Side-chain replacements in a minibinder designed against a DUF5082 protein

The target was a DUF5082 domain-containing protein from Gammaproteobacteria, with the sequence: MSVPLNINLIIPFKDNKAGRLNLYRKEIEAFKEMLGQRVEELKEELVSLFGENFELTLAARSDGNSRKYYWRFKSSKRDRKYNRLHADSIVEYLRVFDDERKLRLKETEEELIYINANLKLIKGMLDSIDQAVDEKAELRSAII

The starting design was a 65-residue minibinder: MDALRRFIRKMRREVPRLMRQLEAERRRASGGSARDARRRRAIDRELAQARYLARLLDKIEDALD

Folding the sequences together gives this model.
């Protein structure tokens, strides 16, 4: 068979700037996944602290490059929304919980706020990279 | 490309400020209580995340030169 080598294997050996940005895009996605793994650990800590019958968990709302974590009820009976810890439905559910348990939930929320701040920065980085890559592609195809 | 450069430069200024705030908060959580111990561990995770972000920002800026 005389088929030539896969043309995709003949990528320029020097890292061009667009190619390097796409590589770093993958590193940013890996950081995003690492933050998601930390949220999974927080979910496990909630089960450990409160038992499997605790009705709150953490869930992501995602759209494009955006991801943000919220509290949600596991059961659809109470509330199906993506909530902050201070949402009315959550405050009502927690009314009978002691102050120590409420403190631990506030500590989880504080860590989640920081994770969400990172995810907002990640969105900005990804959007900016995507726009830079698109602008270079438009220039190459528009004039030359 | 100018928008990306401006964003990266802004973040490179802001991340060290955040890290200094976290370090100050870590010093304030210096007691022996379980609450303070949990806060120090959370801050250490947040600092590790900030350092990872700082490395990514450096790599992206190098790619823009």
């Amino acid at each position: 068979m005389s088929v030539p080598l896969n043309i995709n294997l003949i990528i320029p050996f020097k890292d061009n700037k667009a190619g390097r940005l796409n590589l770093y895009r993958k590193e940013i996605e890996a950081f995003k996944e690492m933050l998601g793994q930390r949220v999974e650990e927080l979910k496990e800590e909630l089960v450990s602290l409160f038992g499997e019958n605790f009705e709150l968990t953490l869930a992501a709302r995602s759209d494009g490059n955006s991801r943000k974590y919220y509290w949600r009820f596991k059961s659809s009976k109470r509330d199906r929304k993506y909530n902050r810890l201070h949402a009315d439905s959550i405050v009502e559910y927690l009314r009978v919980f002691d102050d120590e348990r409420k403190l631990r939930l506030k500590e989880t929320e504080e860590e989640l706020i920081y994770i969400n701040a990172n995810l907002k920065l990640i969105k900005g980085m990804l959007d900016s990279i995507d726009q830079a890559v698109d602008e270079k592609a438009e220039l190459r195809s528009a004039i030359i | 490309m100018d928008a990306l450069r401006r964003f990266i430069r802004k973040m490179r200024r802001e991340v060290p400020r955040l890290m200094r705030q976290l370090e100050a908060e870590r010093r304030r959580a210096s007691g022996g209580s379980a609450r303070d111990a949990r806060r120090r561990r959370a801050i250490d995770r947040e600092l590790a995340q900030a350092r990872y972000l700082a490395r990514l920002l450096d790599k992206i800026e190098d790619a823009l030169d």

All structures and outcomes reported here were predicted by a model rather than measured, and real binding may differ.

The first step changed binder Ala63 to Val, near the end of the second helix, where the alanine lay against target Arg20 and Tyr24. Predicted affinity rose, and the replacement was kept. Valine retained both neighbours and also reached target Lys17 and Leu21, so its branched, nonpolar side chain probably filled space that alanine had left open.

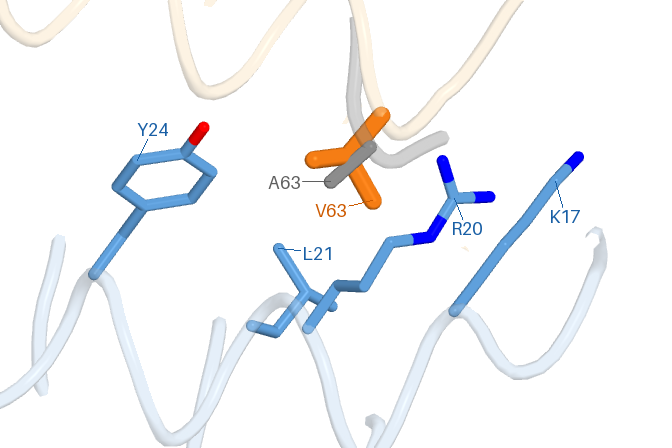
Binder Ala63 to Val, with the old side chain in gray, the new one in orange and target Lys17, Arg20, Leu21 and Tyr24 in blue. Dashes in these pictures mark polar contacts in a single prediction; only those that persist from model to model count as bonds in the text.

One turn earlier, binder Ile60 to Thr altered another residue resting on target Tyr24. This design ranked worse and was set aside. Threonine gained a hydrogen bond to the tyrosine, but binder Val63 lost touch with target Lys17. The new bond apparently did not repay the loss of nonpolar bulk in largely hydrophobic surroundings.

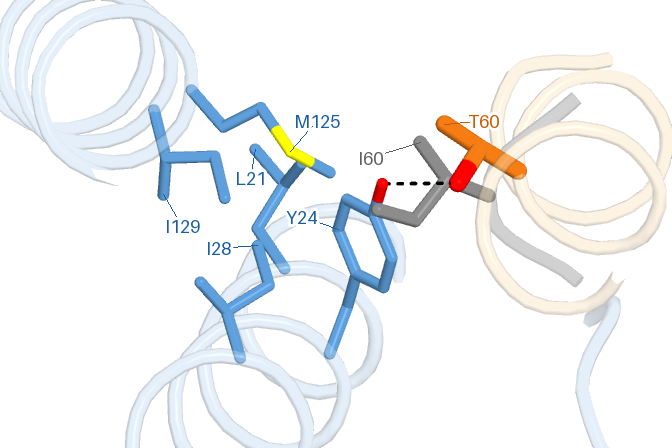
Binder Ile60 to Thr, with target Leu21, Tyr24, Ile28, Met125 and Ile129.

The next step combined binder Leu22 to Tyr with Arg38 to Lys. The leucine, in the first helix, touched target Tyr114; the arginine, in the second, lay along target Arg104 and formed a salt bridge with Glu107. Computed binding went down sharply, and neither replacement was retained. The model could not place this binder reliably, leaving no contacts from which to judge which replacement was responsible.

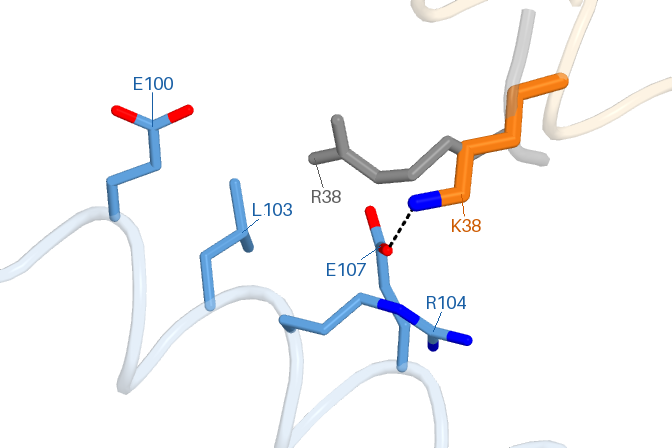
Binder Arg38 to Lys, with target Glu100, Leu103, Arg104 and Glu107.

Binder Leu4 to Trp and Leu57 to Val were then made together. Leu4, early in the first helix, contacted target Leu21, Ser128 and Ile129, while Leu57, in the second, met target Met125. The result was a poorer predicted binder and was dropped. Tryptophan lay against target Ser128 and Ala132, away from Leu21 and Ile129, and valine only grazed Met125. Either the bulky ring or the shortened side chain could have loosened the fit.

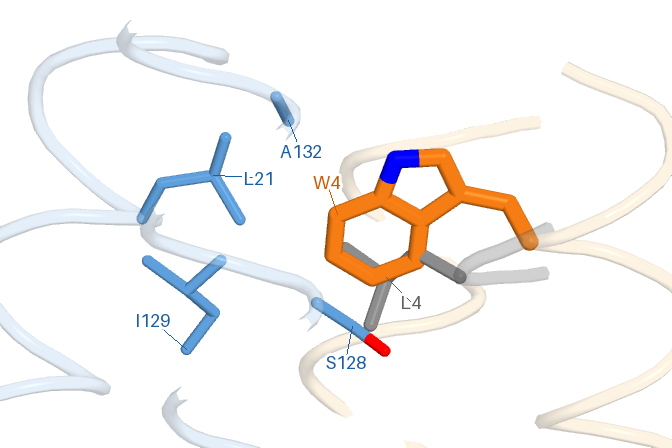
Binder Leu4 to Trp, with target Leu21, Ser128, Ile129 and Ala132.

In the binder's second helix, Arg45 to Asn was paired with Lys59 to Leu. Arg45 formed a salt bridge with target Glu111 beside the target's own Arg38, and Lys59 formed one with target Glu27 while lying against Tyr24. Predicted affinity fell steeply, and the pair was discarded. Asparagine still touched target Arg38, and leucine met target Leu9 and Tyr24, but both salt bridges were gone. Their loss probably mattered, although the two effects could not be separated.

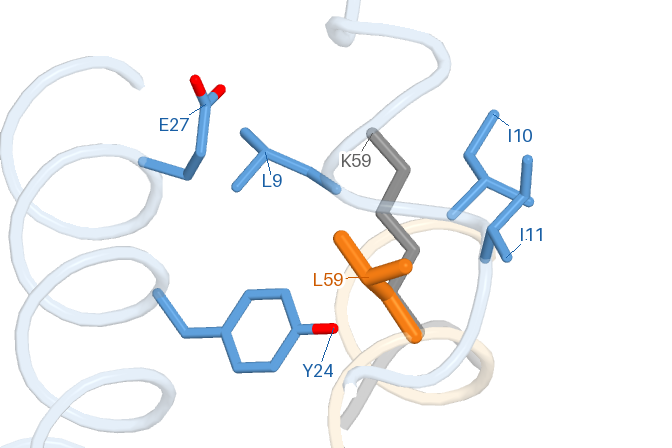
Binder Lys59 to Leu, with target Leu9, Tyr24 and Glu27 among the residues shown.

Binder Leu53 to Phe changed a second-helix residue seated against target Phe31 and Met125. Predicted binding was reduced, so leucine stayed. The ring kept both contacts and added target Leu121, which did not explain the decline; a rigid aromatic group may have fitted this hydrophobic patch less comfortably.

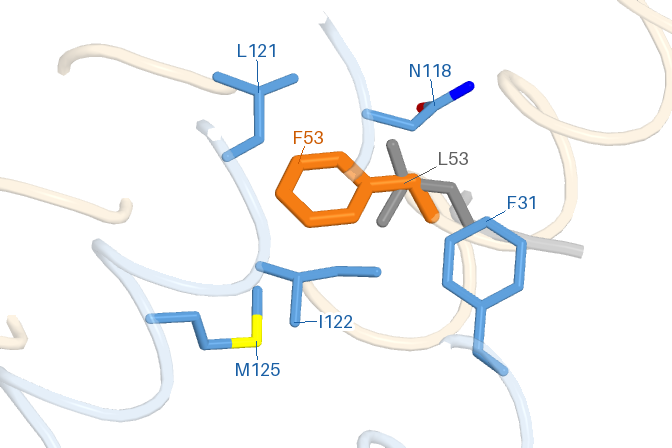
Binder Leu53 to Phe, with target Phe31, Asn118, Leu121, Ile122 and Met125.

The following step was binder Glu46 to Leu, at a second-helix position that touched target Tyr114 and hydrogen-bonded to it through the binder's backbone. The variant ranked worse than the best design so far and was not kept. Leucine remained against the tyrosine, but the hydrogen bond disappeared, suggesting that the site depended on polar geometry that extra hydrophobicity could not replace.

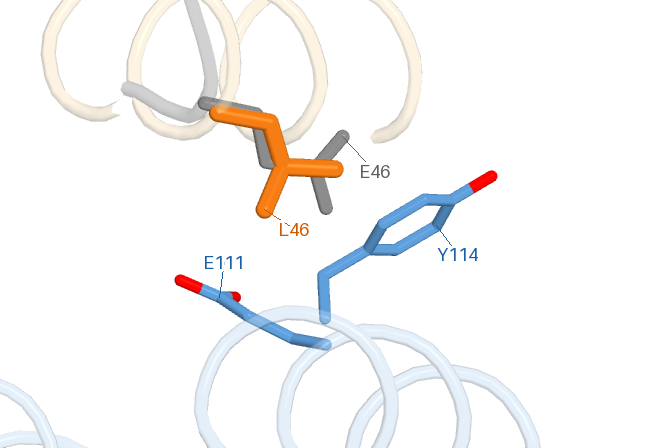
Binder Glu46 to Leu, with target Glu111 and Tyr114.

Further along that helix, binder Gln49 to Asn accompanied Leu56 to Met. The glutamine contacted target Phe31, Leu35 and Tyr114, and the leucine target Glu27, Ile28 and Phe31. Computed binding went up, and both replacements joined Val63 in the best design so far. Asparagine touched only target Phe31, while methionine settled against Tyr24 and Ile28. Elsewhere, binder Phe7 reached target Leu121, and binder Glu46 hydrogen-bonded to target Asn118, though it also neared the like-charged Glu111. The shorter amide and flexible methionine may together have let the helices seat better, but neither was tested alone.

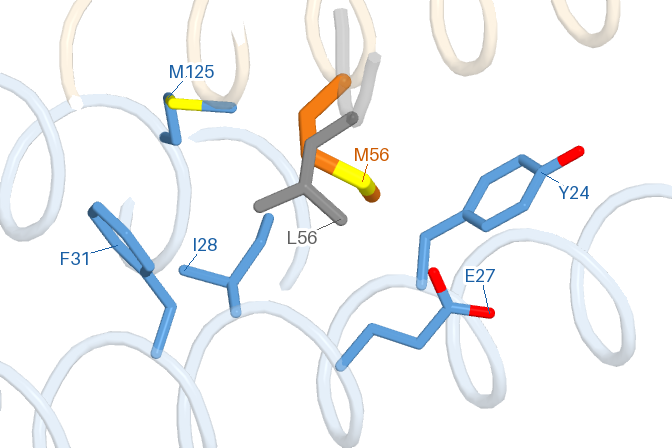
Binder Leu56 to Met, with target Tyr24, Glu27, Ile28, Phe31 and Met125.

Binder Arg45 to Lys was tried next, at the residue that paired with target Glu111 and lay against target Arg38. The design ranked far worse and was abandoned. No dependable bound arrangement emerged, so contacts offered no explanation. Since the charge was preserved, arginine's reach or its broad hydrogen-bonding group may have been important, a reading consistent with the earlier asparagine variant.

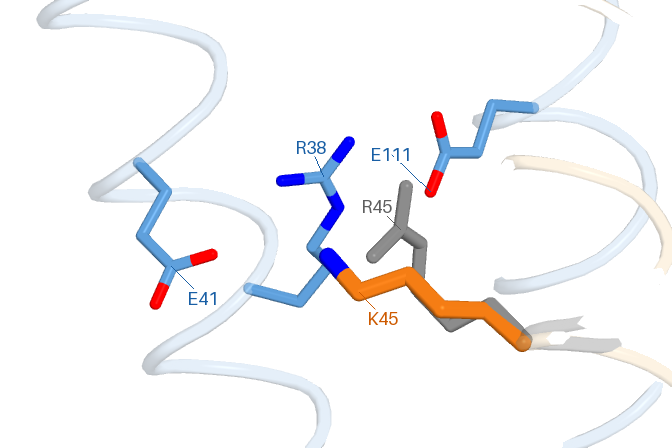
Binder Arg45 to Lys, laid onto the earlier design's pose, with target Arg38, Glu41 and Glu111.

Binder Tyr52 to Trp and Val63 to Asp formed the next step. The tyrosine, in the second helix, touched target Phe31 and hydrogen-bonded to the backbone of Glu27; the valine sat among target Lys17, Arg20, Leu21 and Tyr24. Predicted affinity fell, and both were reversed. Tryptophan contacted target Glu27, Ile28 and Phe31 without that hydrogen bond. Aspartate gained a salt bridge to target Arg20 and a hydrogen bond to Tyr24, but left Lys17 and Leu21. Lost nonpolar contact may have outweighed these polar gains, although the larger ring could also have been responsible.

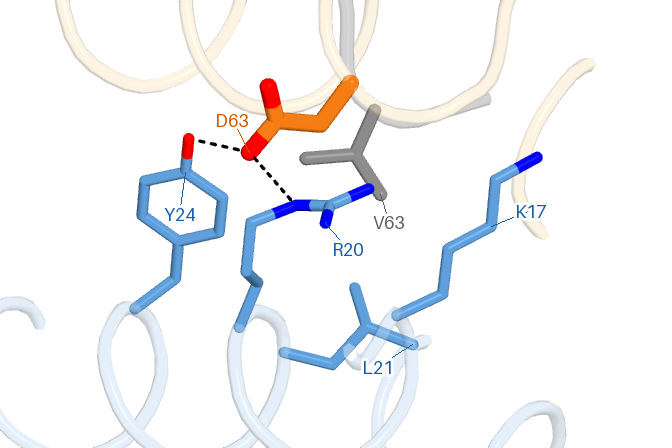
Binder Val63 to Asp, with target Lys17, Arg20, Leu21 and Tyr24.

Binder Leu53 to Val revisited a residue that now touched target Phe31, Asn118 and Leu121. This gave a much poorer predicted binder, and leucine was retained. Valine no longer reached target Asn118, and binder Phe7 lost target Leu121. Taken with the phenylalanine result, this suggested a site matched to leucine's size and shape; valine's lower helix propensity may have added to the cost.

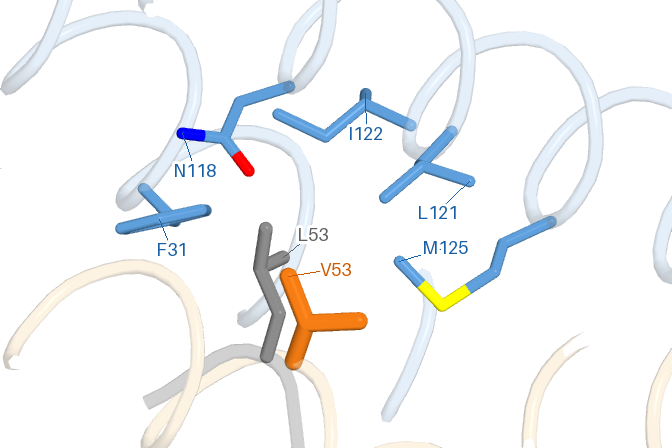
Binder Leu53 to Val, with target Phe31, Asn118, Leu121, Ile122 and Met125.

At the end of the second helix, binder Leu64 to Glu changed a residue that only brushed target Lys17. Predicted binding was greatly reduced, and the replacement was rejected. Glutamate made equally faint contact, so its own interactions did not account for the result. Binder Phe7 lost target Leu121 and binder Leu53 lost target Asn118, hinting at an indirect effect on how the helices sat.

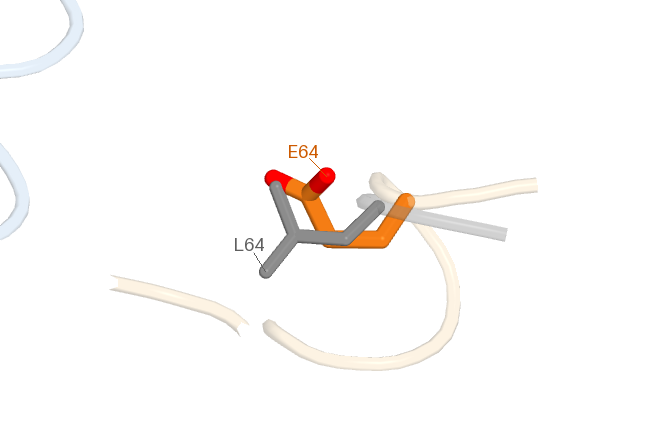
Binder Leu64 to Glu, with no target residue close enough to be drawn.

Binder Arg38 to His returned to the arginine that lay along target Arg104 and paired with Glu107. Computed binding went down markedly, so arginine remained. Histidine scarcely reached target Glu107, and the salt bridge vanished. A long, charged side chain seemed necessary here, and perhaps arginine specifically, although lysine had been tested only alongside another replacement.

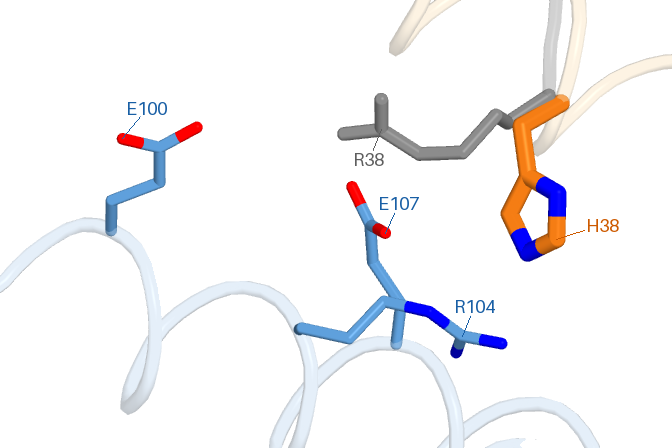
Binder Arg38 to His, with target Glu100, Arg104 and Glu107.

In the binder's N-terminal loop, Met1 to Tyr replaced a residue that touched target Ala132 and made a backbone hydrogen bond to Glu135. The variant ranked worse and was not carried forward. Tyrosine kept target Ala132 and added Lys17 and Leu21, but the hydrogen bond was lost, as was the contact of binder Phe7 with target Leu121. Accommodating the ring may have displaced the first helix.

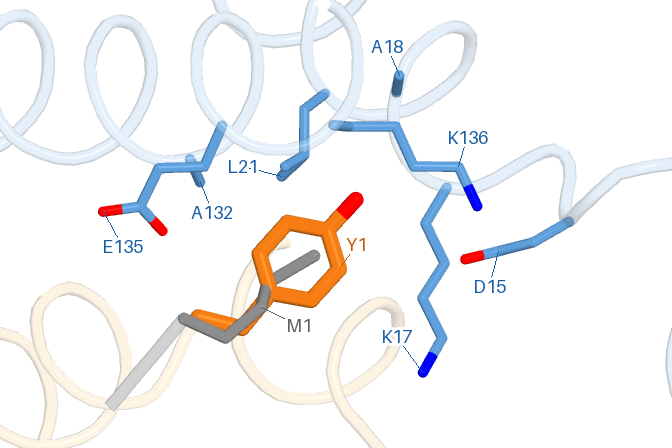
Binder Met1 to Tyr, with nearby target residues including Lys17, Leu21, Ala132 and Glu135.

Binder Leu4 to Pro changed a residue then resting against target Leu21 and Ser128. Predicted binding was improved, and this became the best design so far. Proline touched target Ser128 and Gln131, binder Ile8 gained target Ser128, and binder Leu53 gained target Ile122, while binder Met1 gave up its contacts. Proline is often tolerated in a helix's first turn, and here it may have repositioned the N-terminus so that other residues fitted more closely.

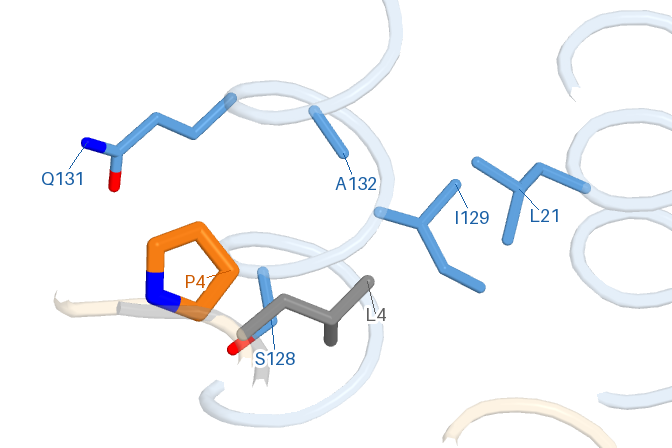
Binder Leu4 to Pro, with target Leu21, Ser128, Ile129, Gln131 and Ala132.

The next replacement was binder Tyr52 to Phe, where the tyrosine met target Phe31 and hydrogen-bonded to the backbone of Glu27. Predicted binding was essentially unchanged, and tyrosine was left in place. Phenylalanine preserved the contact with target Phe31 without the hydrogen bond, suggesting that the ring mattered more than the hydroxyl.

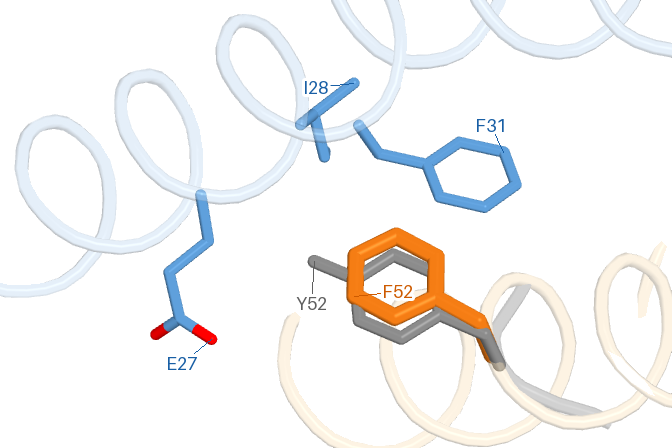
Binder Tyr52 to Phe, with target Glu27, Ile28 and Phe31.

Binder Asp2 to Ser altered a loop residue lying near the like-charged target Glu135. The design ranked about the same and was not adopted. Serine removed the apparent repulsion but made no lasting contact with the target. At a presumably mobile, solvent-exposed terminus, that repulsion had probably cost little.

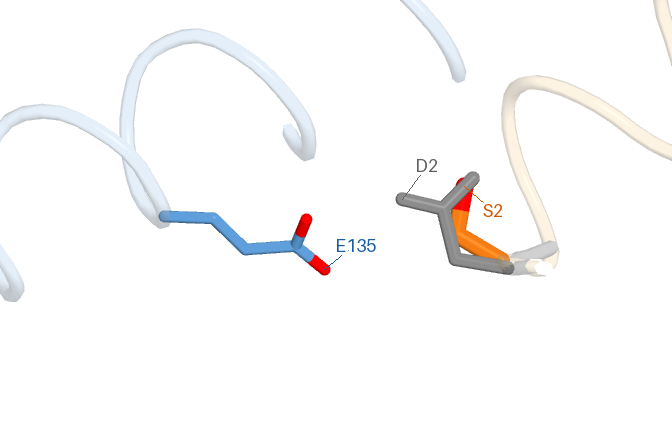
Binder Asp2 to Ser, with target Glu135.

Binder Ile8 to Pro changed a first-helix residue in contact with target Ser128. Predicted affinity fell, and isoleucine was kept. The new proline hardly met the serine, binder Pro4 also lost it, and binder Phe7 lost target Leu121. Unlike position 4, this position lay well inside the helix, where proline's inability to donate a backbone hydrogen bond probably caused distortion.

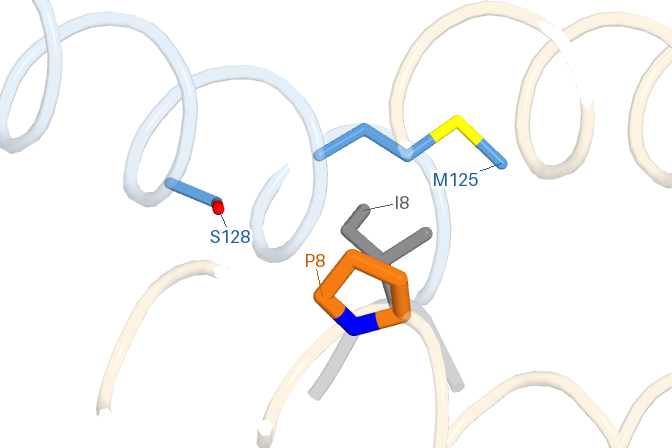
Binder Ile8 to Pro, with target Met125 and Ser128.

The best design overall carried Leu4 to Pro, Gln49 to Asn, Leu56 to Met and Ala63 to Val. It ranked far better than the start, and its interface was predicted with confidence. Its sequence was: MDAPRRFIRKMRREVPRLMRQLEAERRRASGGSARDARRRRAIDRELANARYLARMLDKIEDVLD

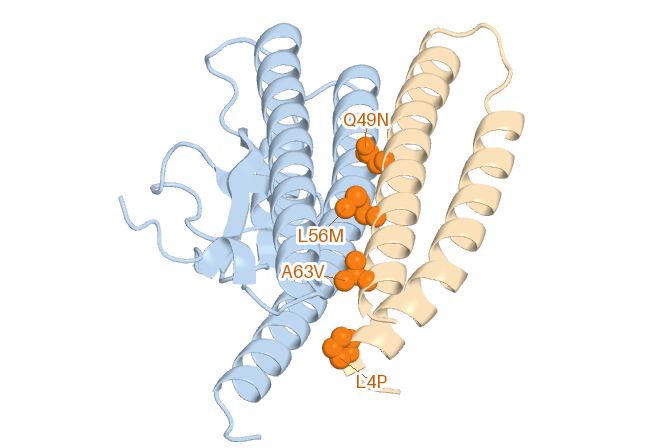
The final complex, with the target in pale blue, the binder in pale orange and side chains differing from the start as orange spheres.

Against this target, the predictions favoured a second helix combining charged anchors with closely fitted nonpolar side chains. Arginine was preferred at binder positions 38 and 45, opposite target Glu107 and Glu111. Binder position 53 called for leucine against target Phe31, Leu121, Ile122 and Met125, a patch partly shared by the untested binder Phe7 and Met11. Also favoured in the binder were glutamate at 46, tyrosine or phenylalanine at 52, Asn49 together with Met56, and nonpolar residues at 60, 63 and 64, notably valine at 63 beside target Leu21 and Tyr24.

The predictions argued against shortening either arginine, resizing binder Leu53, or trading hydrophobic side chains near the binder's C-terminus for polar ones, even when new hydrogen bonds appeared. Proline was favoured at the start of the first helix, but not a turn further in.